The target is a DUF86 domain-containing protein from Actinomycetota: MSGQRDESLVLDDIIDAARRLIDLGSDVPTATIGLDRDHNEMILWNLVVLGEATKRLDASTRARFTQVPWSSVARTRDRVTHHYEGIDWETVGQIIDIDLPVVLKQLVAIRDTLRAEFDAT

The starting design is a 78-residue minibinder: MEELSPEERERWERFFRLARQHGGSPDDFFRAFKERVRKAESEEEFERMFDEQFAEFKGDDFADELYAILRKIWENRR

Computed backbone of the complex, before any changes:
């Protein structure tokens, strides 16, 4: 099949970005997210990486695994960006501490399923 | 949800492969690049640096988002 991709590799990129965000959030208490310049820069970068990696996943793959809110994941930076106020760091902290750990477990299960299917071909 | 065009997807795939080949993760690339950005002495130098690095992403939403992040880094460089 022309252009068949191992979609589990795309999942690896999404998972890696999510894990980096969780790790960055665990380095500081939630109340201090947004106060350290270097952490902020790495968080913002990884929010972009998370979104773009999620957009690389085929639409058919996303339609198959509807337990993940793909649009919300892909637009995470947009969800925390206010045009007139900048970044909503409180919401960033909630996403990293609460939402992303749940999504990560789902992503890992999906990645393992896709990898097994690709290897079986 | 907004989907990447085939061309955007391939540029992204090349970008991530290139970053990994240069001895690291996407994070390692970004850490190194943002420190170079901090050293830019003028807006013109920053703009040239960004354009040279991300020329093939011109017009992509990714490039706009990254530009906003890197420009803020440059503005706060002191």
């Amino acid at each position: 099949m022309s252009g068949q991709r191992d979609e589990s590799l795309v999942l690896d990129d999404i998972i890696d970005a999510a894990r980096r965000l969780i790790d960055l959030g665990s380095d500081v208490p939630t109340a201090t997210i947004g106060l350290d310049r270097d952490h902020n820069e790495m968080i913002l970068w990884n929010l972009v990486v998370l979104g773009e990696a999620t957009k690389r996943l085929d639409a058919s793959t996303r339609a198959r695994f509807t337990q993940v809110p793909w649009s919300s994941v892909a637009r995470t930076r947009d969800r925390v960006t206010h045009h007139y106020e900048g970044i909503d760091w409180e919401t960033v902290g909630q996403i990293i501490d609460i939402d992303l750990p749940v999504v990560l477990k789902q992503l890992v299960a999906i990645r393992d399923t896709l990898r097994a299917e690709f290897d079986a071909t | 949800m907004e989907e990447l065009s085939p061309e955007e997807r391939e540029r992204w795939e090349r970008f991530f492969r290139l970053a990994r080949q240069h001895g690291g993760s996407p994070d390692d690339f970004f850490r190194a690049f943002k420190e170079r950005v901090r050293k830019a002495e003028s807006e013109e130098e920053f703009e040239r640096m960004f354009d040279e690095q991300f020329a093939e992403f011109k017009g992509d939403d990714f490039a706009d988002e990254l530009y906003a992040i890197l420009r803020k880094i440059w503005e706060n460089r002191r």

The target's site is mostly helical. A hydrophobic patch of M42, L44, W45, V48 and V49 is bordered by acids such as D13, D38, E41 and E52, and bases such as R5, R37, K55 and R56. All structures and shifts in binding here are computed, and none has been checked by experiment. Each mutant is compared with the baseline, the best design so far, and every change is in the binder.

Problem. Binder E13 and R38 form salt bridges with target R5 and E41 respectively, and R38 also lies near target R37. What do E13F and R38P do?

Solution. They are predicted to impair binding severely, and no reliable pose emerges. Neither replacement can form a salt bridge, and proline probably disrupts the binder's second helix.

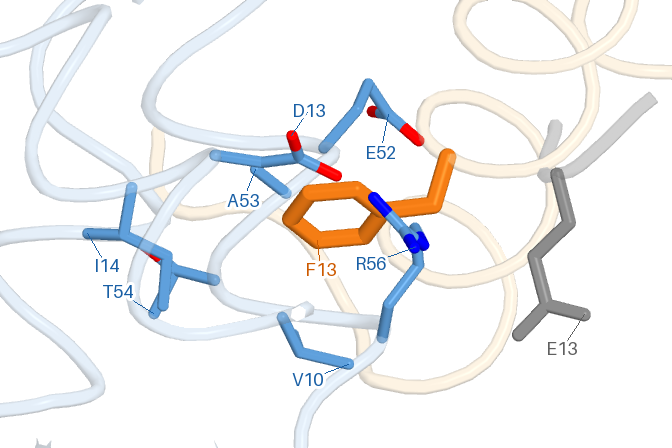
E13F overlaid on the earlier pose near target D13, E52 and R56, with the old side chain gray, the new orange and the target blue. Dashes in these pictures mark polar contacts in a single prediction; some don't hold up in repeat predictions, and the text doesn't count them.

Problem. Binder R31 rests on target M42, while R38 pairs with target E41. How do R31E and R38K fare?

Solution. The mutant comes out behind in the prediction. E31 still meets M42, but K38 finds no lasting partner. Lysine may lack the reach for E41, though the charge reversal at 31 could also contribute.

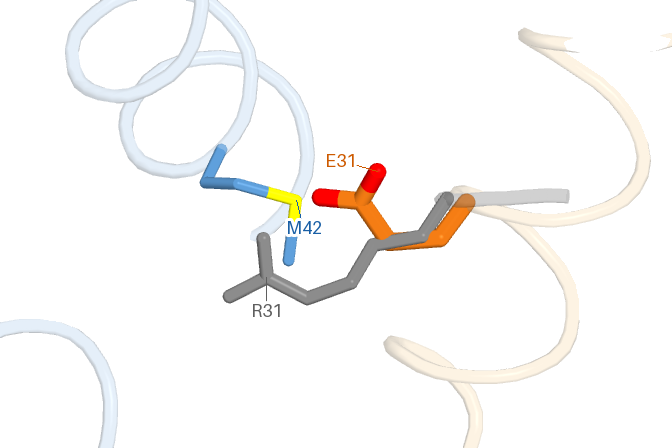
R31E beside target M42.

Problem. Binder F15 and F30 both lie against target W45, and F30 also touches M42. What follows from F15L and F30Y?

Solution. Predicted binding falls sharply. Y30 keeps both partners, but L15 loses W45, the pose shifts, and binder K34 loses its bridge to target D38. Aromatic cover for W45 may matter, although the added hydroxyl is also a suspect.

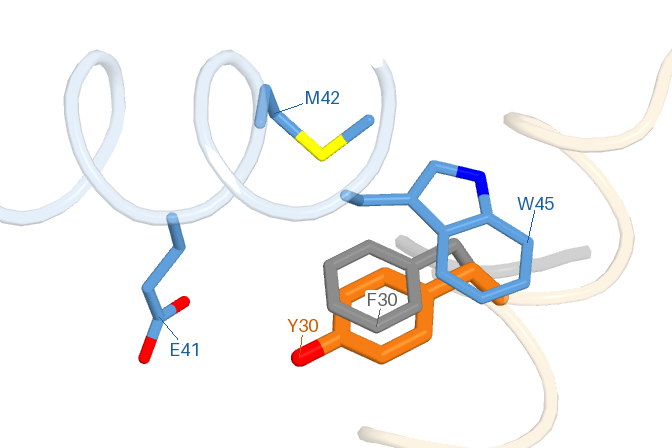
F30Y with target E41, M42 and W45.

Problem. Binder D27 hydrogen-bonds to target W45 and N46 and touches R20 and M42. Binder E65 touches target V48, near the acids E52 and D78. What about D27N with E65R?

Solution. This pair comes out far behind in the prediction. N27 keeps the hydrogen bonds and adds one to target R20, but lacks a charge to complement it. R65 bridges to D78, yet leaves V48 and approaches positive target R77. Either cost could outweigh the new bonds.

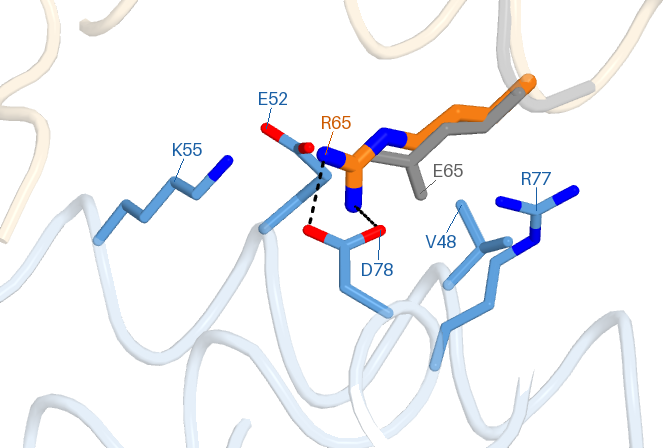
E65R among target V48, E52, R77 and D78.

Problem. Binder W12 hydrogen-bonds to target E52 and lies against E52 and R56, while E65 sits on V48 between target acids. What do W12S and E65Q do?

Solution. They are predicted to improve binding, and this mutant becomes the baseline. S12 preserves tryptophan's contacts with much less bulk. Q65 keeps V48, touches target R77 and sheds the like-charge pairings. Less crowding and less repulsion are both plausible, and cannot be separated here.

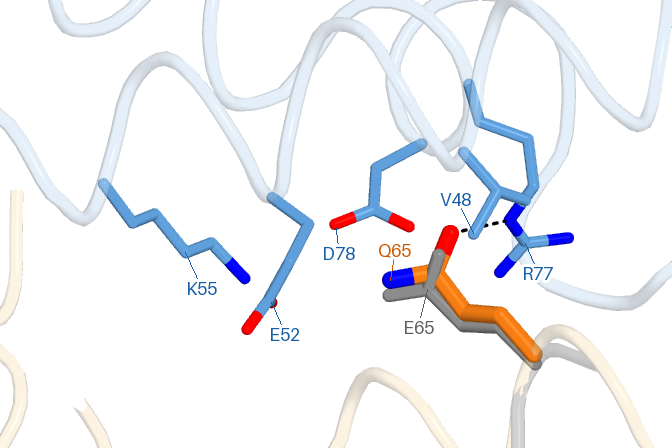
E65Q among target V48, E52, R77 and D78.

Problem. Binder S12 hydrogen-bonds to target E52, whereas K72 has no regular partner. How do S12Y and K72R compare?

Solution. The prediction puts them behind. Y12 touches R56 but loses E52, and R72 gains nothing. Binder F16 also leaves target A53, suggesting that the ring crowds this spot.

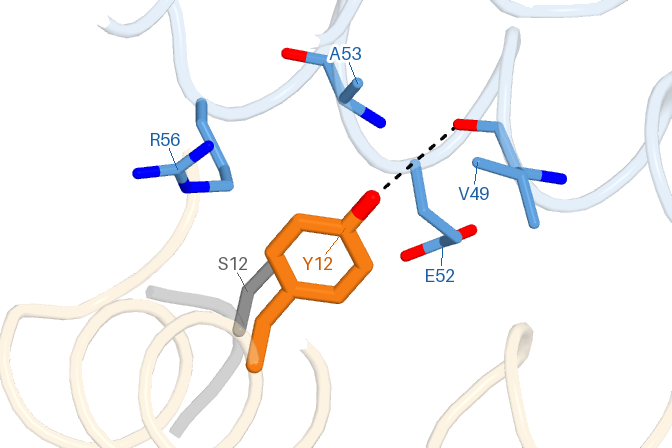
S12Y near target E52, A53 and R56.

Problem. In the baseline, binder E3 lies near the like-charged target D58, and K72 is unengaged. What comes of E3D and K72W?

Solution. They are predicted to impair binding. D3 bridges to target R62 and W72 reaches target L44. Both look favorable, so the contacts leave this result unexplained.

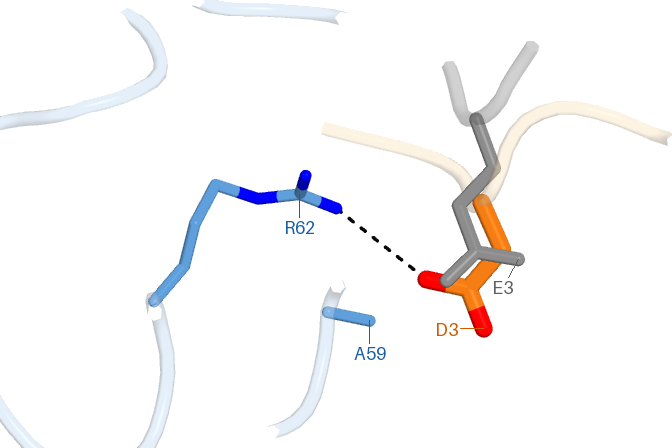
E3D near target A59 and R62.

Problem. Binder F16 spreads across target D13, V49, E52, A53 and R56, while A68 makes no stable contact. What is the effect of F16Q and A68I?

Solution. Predicted binding is about level, and the baseline stays. Q16 retains only R56, and I68 grazes target R77. Binder F15 now reaches target V49 and E52, perhaps compensating for the missing ring.

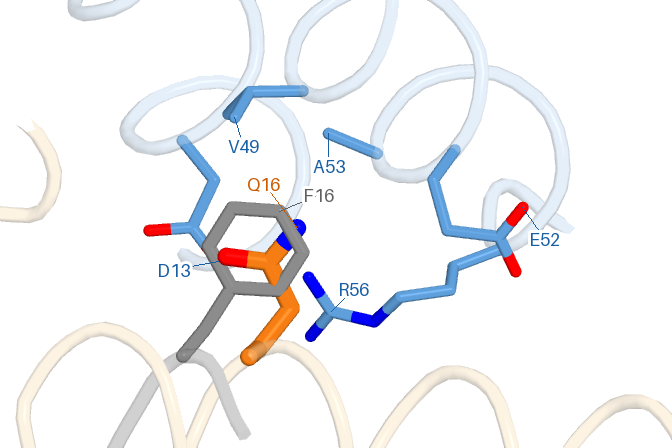
F16Q facing target V49, A53 and R56.

Problem. Binder M1 lies across target T54, K55, R62, W70, S71 and A74, and binder R20 bridges to target D13. What happens with M1V and R20A?

Solution. Little changes in the prediction, so neither is kept. V1 only brushes K55, and A20 has no partner. The terminal packing and this salt bridge apparently contribute little.

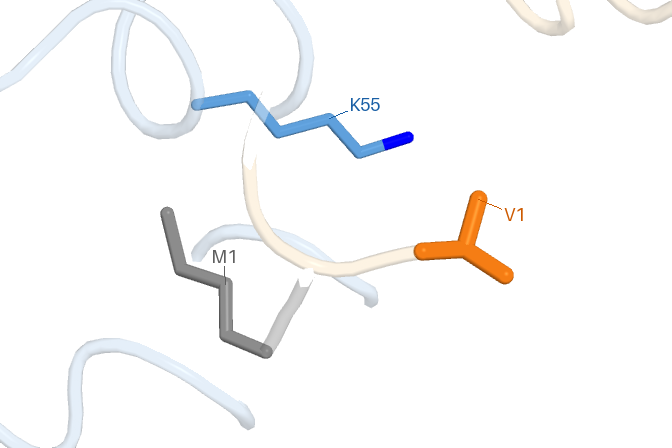
M1V near target K55, with the old binder overlaid on the new pose.

Problem. Binder I69 touches target L44, and K72 is free. How does I69L with K72H fare?

Solution. It roughly ties in the prediction and is not adopted. L69 reaches target W45 as well as L44, while H72 stays unengaged. The extra packing may be worth little, or histidine may offset it.

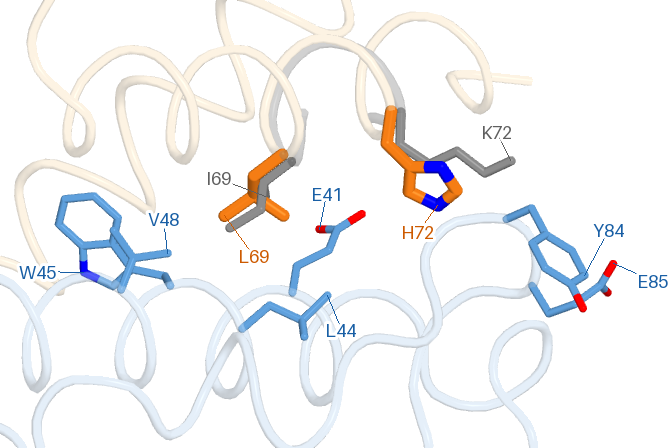
I69L and K72H near target L44, W45 and Y84.

Problem. Binder M1 covers the patch around target W70, and S12 hydrogen-bonds to target E52. What do M1W and S12D do?

Solution. Predicted binding is essentially unchanged, leaving the baseline in place. W1 keeps most of methionine's contacts. D12 puts a negative charge beside E52, which a new bridge from binder R11 to E52 may balance.

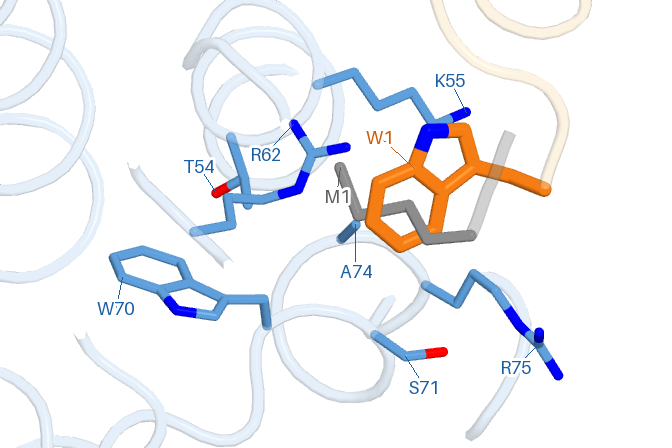
M1W against target K55, R62 and W70.

Problem. Binder F16 sits over target V49 and A53 and touches E52, while L66 meets target W45 and V48. What about F16Y and L66F?

Solution. The mutant comes out behind in the prediction. Y16 loses E52, F66 loses V48, and binder M1 gives up several contacts. The larger side chains may fit this surface less well.

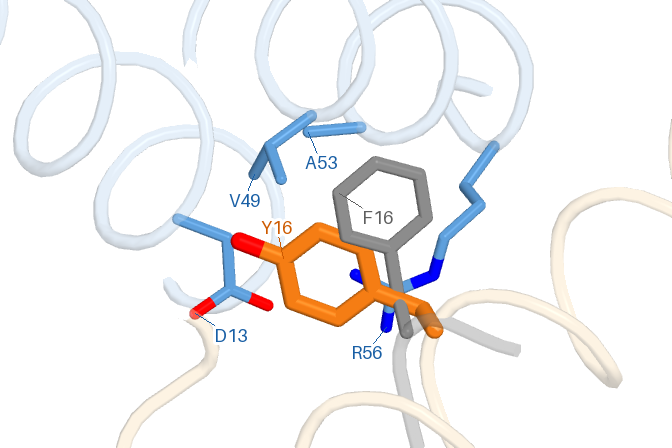
F16Y near target V49, A53 and R56, with the old binder overlaid on the new pose.

Problem. Binder F30 lies against target E41, M42 and W45, and I69 against L44. What follows from F30M and I69W?

Solution. The pair is predicted to impair binding. M30 loses E41, while W69 adds W45. Methionine may cover the patch less well than a flat ring, or tryptophan may be too bulky.

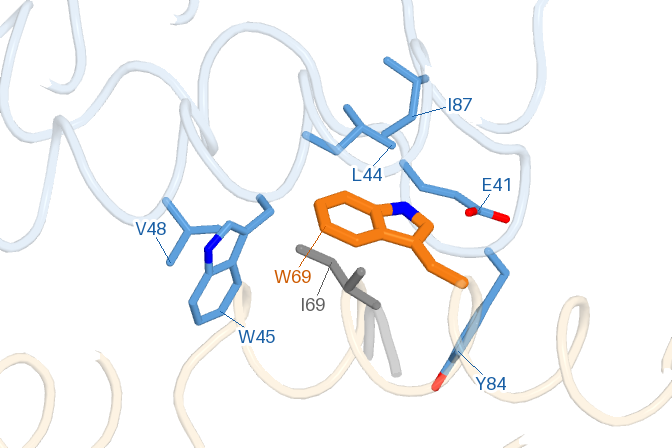
I69W near target L44, W45 and V48.

Problem. Binder R9 bridges to target D58 while lying against the like-charged R5, and S12 hydrogen-bonds to target E52. How do R9H and S12F compare?

Solution. Predicted binding weakens. H9 hydrogen-bonds to R5 but loses D58, and F12 touches E52 and R56 without a hydrogen bond. The result resembles that of S12Y, hinting that rings suit position 12 poorly, though neither change is tested alone.

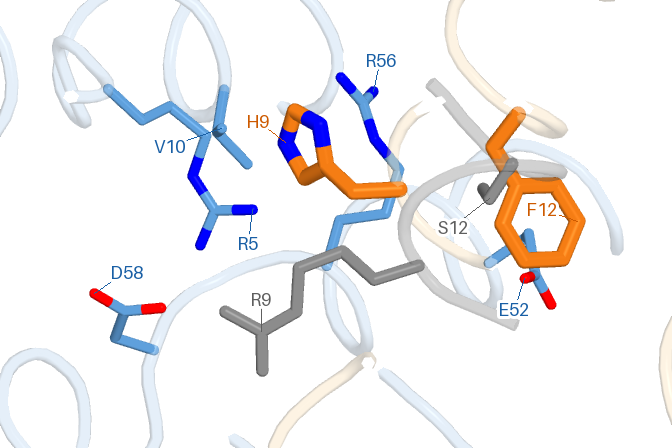
R9H and S12F among target R5, E52, R56 and D58.

Problem. Binder I69 rests on target L44, and K72 has no fixed partner. What is the effect of I69V and K72I?

Solution. The prediction is about even, and the baseline stands. V69 keeps L44, which I72 merely skims. A smaller aliphatic residue seems tolerable at 69.

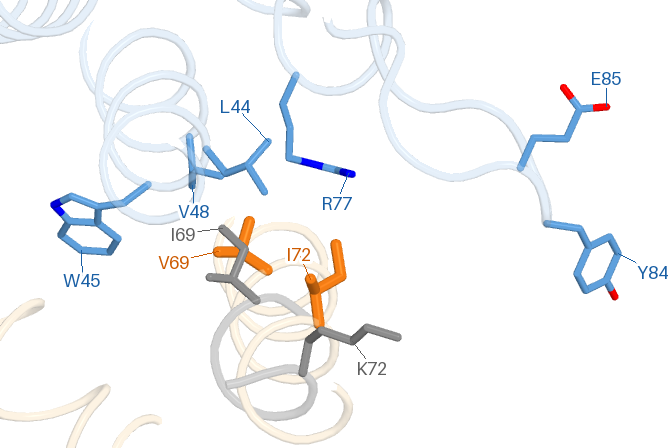
I69V and K72I near target L44, W45 and V48.

Problem. In the baseline, binder E13 touches target R56 without a salt bridge, and I69 touches target L44. What do E13D and I69L do?

Solution. The mutant comes out ahead in the prediction and becomes the baseline. Binder D13 bridges to target R5 and R56, and L69 again adds W45. Since I69L gave no net gain alongside K72H, the shorter acid may be the main contributor, but no mutant isolates it.

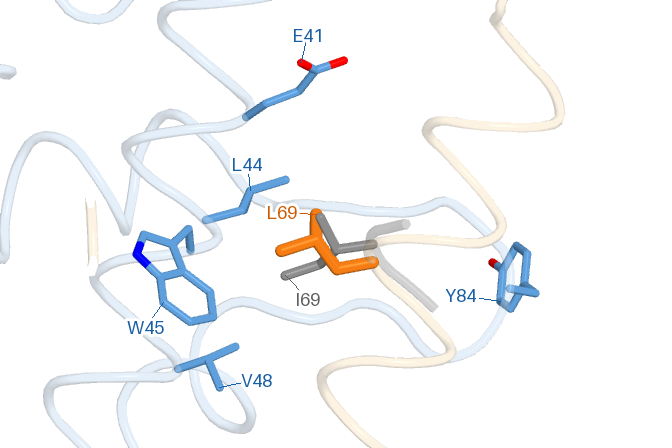
I69L near target L44, W45 and V48.

The best design overall carries W12S, E13D, E65Q and I69L, and is predicted to bind far better than the start: MEELSPEERERSDRFFRLARQHGGSPDDFFRAFKERVRKAESEEEFERMFDEQFAEFKGDDFADQLYALLRKIWENRR

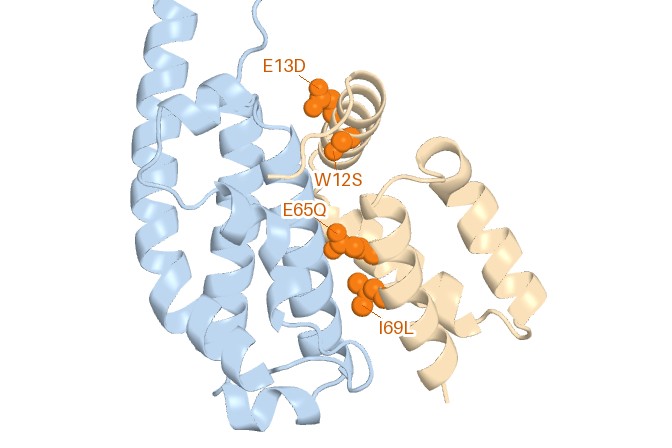
The final complex, with the target pale blue, the binder pale orange and the changed side chains as orange spheres.

The predictions favor a hydrophobic center around target W45, with phenylalanines at binder 15 and 30, leucine at 66, and a moderate aliphatic residue at 69 to meet target L44. Around it they favor matched charges: aspartate at binder 13 for target R5 and R56, aspartate at 27 for target R20, W45 and N46, and arginine at 38 for target E41. A small polar residue suits binder 12 beside target E52, and neutral glutamine suits 65, where the target presents both charges. Binder positions 1 and 20 appear more forgiving.

The predictions disfavor rings at binder 12, extra bulk at 16, 66 and 69, arginine at 65, and proline within the second helix. Because the changes come in pairs, each of these preferences is an inference, and an added contact does not by itself mean better predicted binding.